# Substitutions in a nanobody against a fission yeast rhodanese domain

The target is the rhodanese domain of tyrosine-protein phosphatase 2 from Schizosaccharomyces pombe.

Target sequence: TESVSWIIDLRLHSKYAVSHIKNAINVSLPTALLRRPSFDIGKVFACIKCNVKVSLDEINAIFLYDSSMAGMNRIYDLVQKFRRGGYSKKIYLLSNGFEAFASSHPDAIV

Starting nanobody, numbered sequentially like the target: DVQLVESGGGLVQPGGSLRLSCAASESNFGLFYYAWYRQGPGEQRELVAVIVPGDDTDYADSVKGRFTISRDNAKNMVYLLMSNLRPEDTAVYYCNREGSEPWGQGTQVTVSS

Every structure and binding outcome here is a prediction, with no experimental measurement behind it.

## Trial 1: L31N

Binder L31, in CDR1, has no known partners because the starting design cannot be placed reliably on the target. With L31N, modelled binding rises, giving a new incumbent.

The nanobody now settles into position, with N31 grazing target K49. So faint a contact hardly explains the gain.

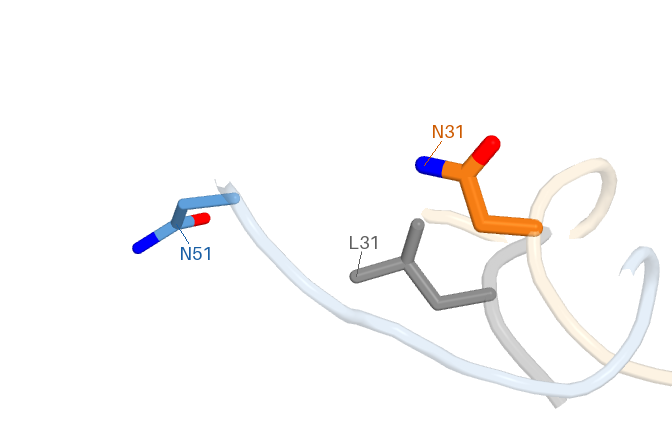
L31N near target N51, with the old side chain gray, the new one orange and target residues blue. Throughout, dashed lines are the polar contacts of just the one model drawn; a bond that most other predictions lack is treated as absent in the text.

## Trial 2: V50Y

Binder V50, in CDR2, rests against target L33 and F39. With V50Y installed, the nanobody is predicted to be a far inferior binder.

It loses its defined placement. A tyrosine ring may be too bulky among these particular neighbours.

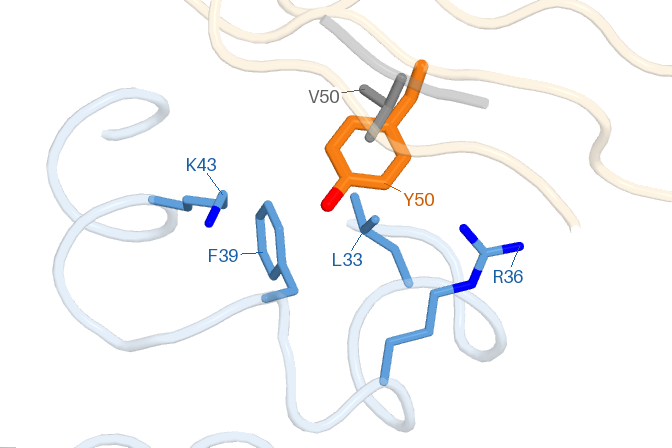
V50Y with target L33, R36, F39 and K43.

## Trial 3: T57W and D58E

In CDR2, T57 brushes target K43, while D58 forms a salt bridge with R36, hydrogen-bonds to S38 and leans on F39. Judged against the incumbent, T57W with D58E greatly diminishes predicted binding.

No reliable complex emerges. Glutamate keeps the charge but may overreach, or tryptophan may crowd the loop.

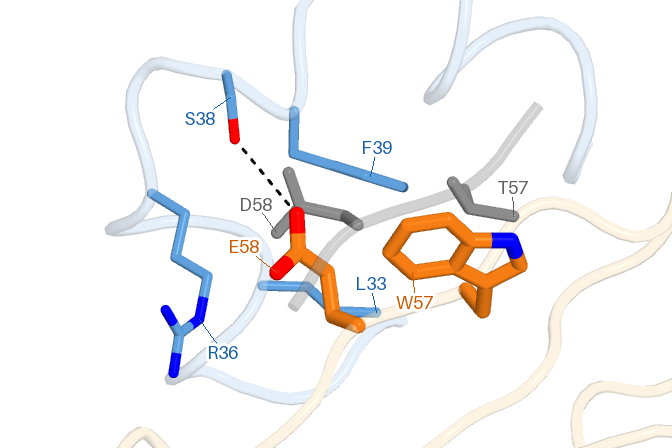
T57W and D58E with target L33, R36, S38 and F39.

## Trial 4: V50S

V50S replaces the binder valine that meets target L33 and F39. It yields a nanobody expected to grip far less firmly.

The binding geometry becomes uncertain. Small, polar serine probably covers these hydrophobic residues poorly.

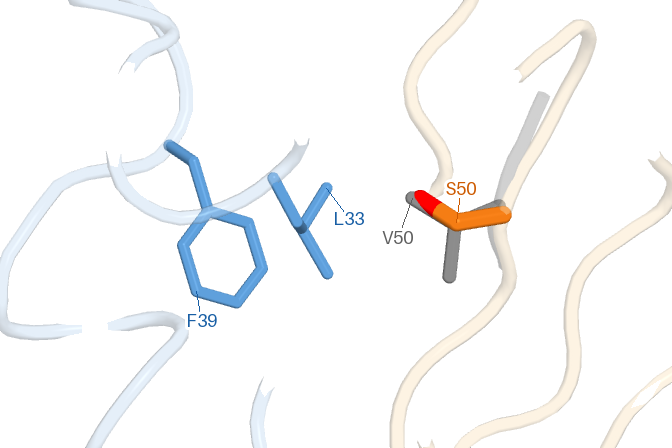
V50S with target L33 and F39.

## Trial 5: Y33I, D58F and Y59F

Binder Y33, in CDR1, hydrogen-bonds to the backbone of target S28 and touches L29, P30 and C47. D58 pairs with target R36, which also bonds to the backbone of Y59. With Y33I, D58F and Y59F in place, computed binding falls steeply.

The variant has no dependable placement. Losing Y33's hydroxyl or D58's charge could each be costly.

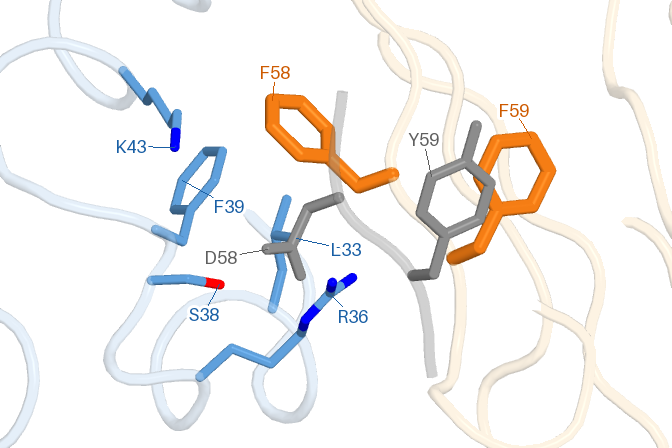
D58F and Y59F with target L33, R36, S38, F39 and K43.

## Trial 6: E98Y

Binder E98, in CDR3, forms a salt bridge with target K49. The affinity forecast for E98Y is a large decline.

The complex is no longer well defined. This lone substitution suggests that the site needs glutamate's charge, its slimmer shape, or both.

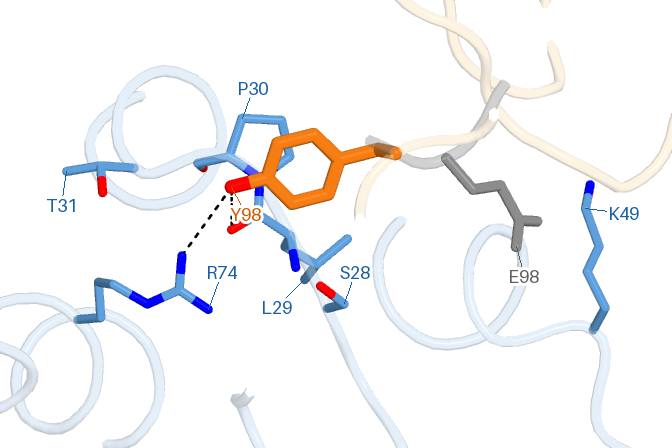
E98Y with target S28, L29, P30, T31, K49 and R74.

## Trial 7: D58W and Y59N

Binder D58 and Y59 both hold target R36, by side chain and backbone respectively. When D58W and Y59N are tried, modelled binding drops sharply.

No trustworthy arrangement remains. Tryptophan cannot make the salt bridge, though asparagine might also unsettle the neighbouring backbone.

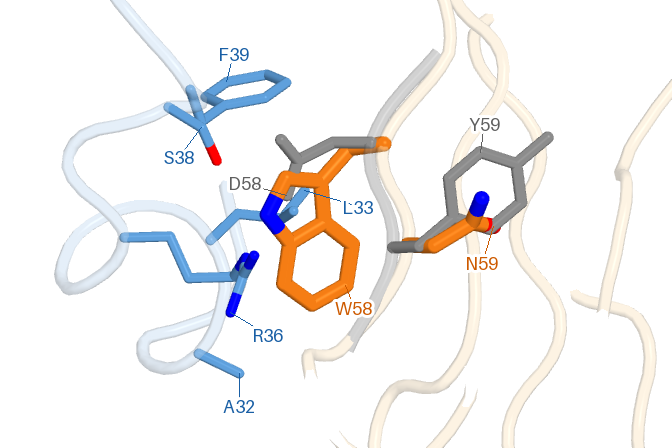
D58W and Y59N laid onto the incumbent's pose, with target A32, L33, R36, S38 and F39.

## Trial 8: Y33R, P53L and Y59F

Binder Y33 lies along target S28 to P30, P53 in CDR2 touches A46, and Y59's backbone bonds to R36. With Y33R, P53L and Y59F installed, the nanobody is predicted to be much inferior.

Its position is unresolved. A charged arginine on a largely nonpolar patch is a plausible cause, but is not tested alone.

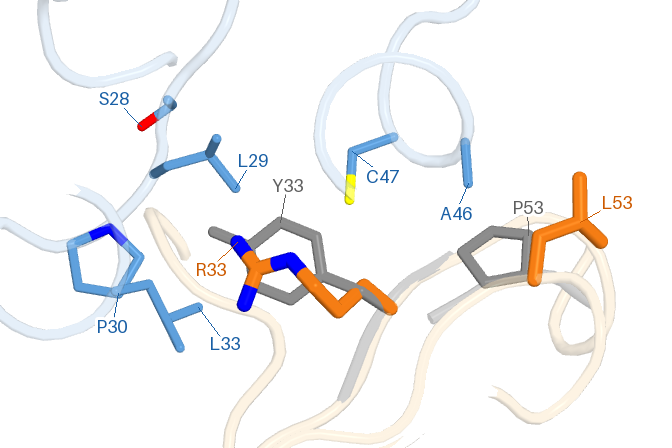
Y33R and P53L laid onto the incumbent's pose, with target S28, L29, P30, L33, A46 and C47.

## Trial 9: V52L, P53V and D56V

In CDR2, V52 contacts target F39, A46 and C47, P53 meets A46, and D56 lies against K43. Judged against the incumbent, V52L, P53V and D56V improve predicted binding, and all are carried forward.

The nanobody shifts. L52 reaches target L29, L33, F39 and C47, V53 meets K49, and V56 covers F39, A46 and C47. Binder N31 and F32 gain contact with target H13, and F32 with S14. F32 leaves target K49, Y33 leaves C47, and binder L47 leaves L33. Better hydrophobic coverage probably helps, though the substitutions share the credit.

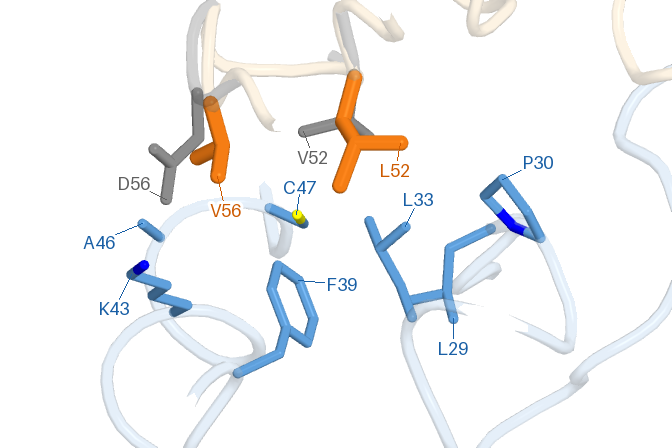
V52L and D56V, with the old binder laid onto the new pose, beside target L29, P30, L33, F39, K43, A46 and C47.

## Trial 10: L52K, D58E and Y59E

Binder L52 sits in the target's hydrophobic patch, D58 now touches L33 while pairing with R36, and Y59 retains its backbone bond. L52K, D58E and Y59E yield a nanobody expected to grip far less firmly.

No convincing fit is found. Burying lysine's charge is likely expensive, and either glutamate could add to the cost.

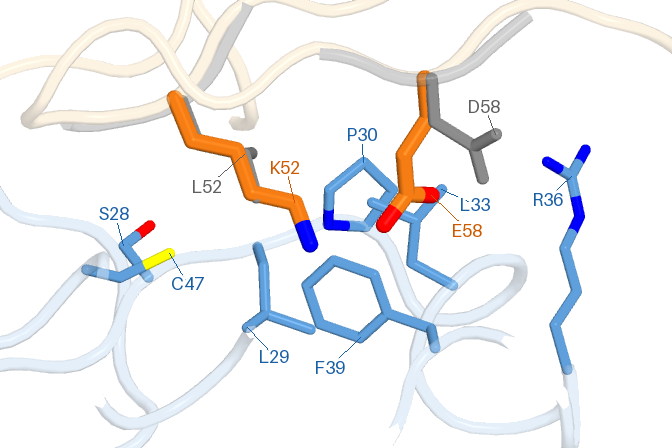
L52K and D58E laid onto the incumbent's pose, with target S28, L29, P30, L33, R36, F39 and C47.

## Trial 11: L52Y and D58L

Binder L52 nestles among target L29, L33, F39 and C47, and D58 pairs with R36. With L52Y and D58L in place, computed binding falls heavily.

The placement becomes unreliable. Tyrosine may overfill the patch, while leucine gives up the salt bridge.

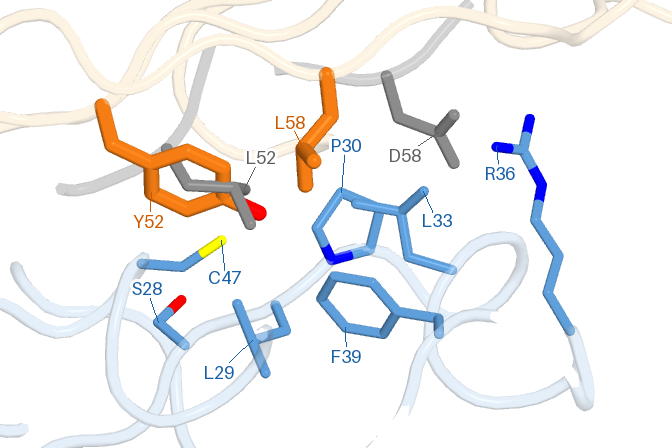
L52Y and D58L with target S28, L29, P30, L33, R36, F39 and C47.

## Trial 12: G54P, D58V and E98D

Binder G54 skims target A46, and D58 pairs with R36. In the shifted arrangement, E98 touches target L12 and H13 and hydrogen-bonds to S28 and the H13 backbone. The affinity forecast for G54P, D58V and E98D is a large decline.

The complex loses definition. Proline could strain CDR2, valine removes a charge, and aspartate may fall short of E98's partners.

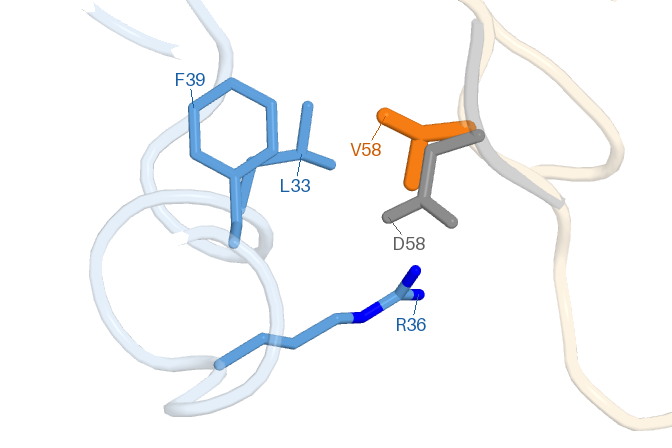
D58V laid onto the incumbent's pose, with target L33, R36 and F39.

## Trial 13: G30R and S100T

G30 in CDR1 only grazes target K49, as S100 in CDR3 does L12. When G30R and S100T are tried, modelled binding rises, and both are kept.

R30 finds no steady partner, and T100 still just brushes L12. Elsewhere, target K43 gains contact with V56 and a salt bridge with D58, so the benefit may be indirect.

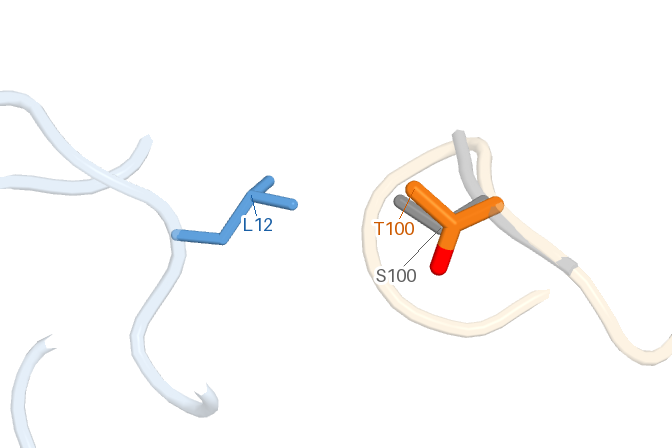
S100T with target L12.

## Trial 14: V50Y

Binder V50 now rests on target P30 and L33. With V50Y installed, the nanobody is predicted to be a superior binder and becomes the incumbent.

Y50 keeps both partners, L52 trades target L29 for P30, and the new K43 contacts disappear. Binder R30 approaches the similarly charged target K49. This same substitution fared far worse in trial 2; the intervening shift probably gives the ring room to lie against P30.

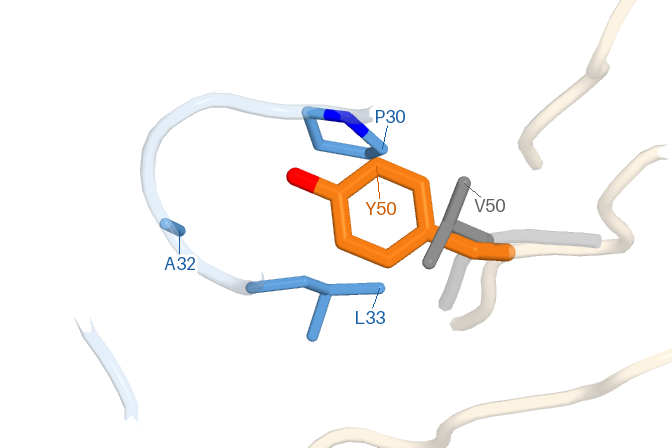
V50Y with target P30, A32 and L33.

## Trial 15: F32Y, T100E and E101D

Binder F32 lies against target H13 and S14, T100 brushes L12, and E101 has no steady partner. Judged against the incumbent, F32Y, T100E and E101D improve predicted binding, and all are retained.

Y32 preserves the ring's contacts, D101 stays unengaged, and E98 loses its packing against target H13. E100 rests on target L12 and hydrogen-bonds to S14, a plausible but unisolated source of the gain.

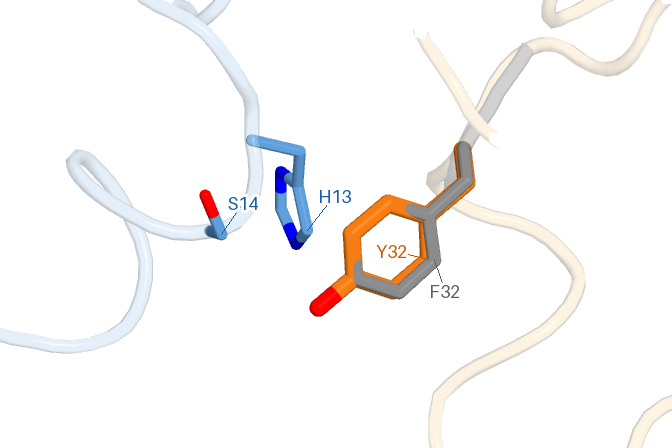
F32Y with target H13 and S14.

## Trial 16: V56D and E100S

Binder V56 covers target F39, A46 and C47, while E100 engages L12 and S14. V56D and E100S yield a nanobody expected to grip far less firmly.

Restoring these starting residues leaves no reliable placement. Aspartate likely suits the nonpolar patch poorly, and serine may not reach S14.

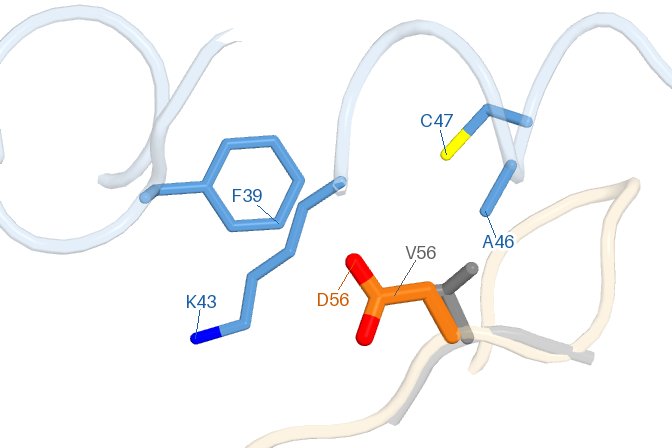
V56D laid onto the incumbent's pose, with target F39, K43, A46 and C47.

## The final design

The best design comes from trial 15. It has a confidently modelled interface and is predicted to bind far better than the starting nanobody.

Final sequence: DVQLVESGGGLVQPGGSLRLSCAASESNFRNYYYAWYRQGPGEQRELVAYILVGDVTDYADSVKGRFTISRDNAKNMVYLLMSNLRPEDTAVYYCNREGEDPWGQGTQVTVSS

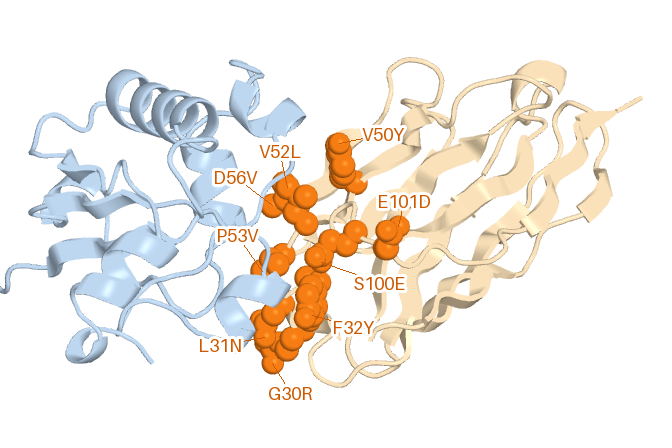
The final complex, with the target pale blue, the binder pale orange and side chains that differ from the start as orange spheres.

## What this target wants

The predictions favor hydrophobic coverage of target P30, L33, F39, A46 and C47. Leucine at binder position 52 and valine at 56 provide it, helped by tyrosine at 50 once the binder has shifted. Binder Y33 covers target S28 to P30, and V53 meets K49.

Around that core, they favor aspartate at binder position 58 for target R36, glutamate at 98 for hydrogen bonds to S28 and the H13 backbone, and glutamate at 100 for S14. Binder N28, N31 and an aromatic ring at 32 gather around target H13.

They argue against charges at binder positions 52 and 56, serine at 50, and replacing Y33, D58 or E98, although only the changes at 50 and 98 were tested alone. Position 50 also shows that a substitution disfavored in one arrangement can be favored in another.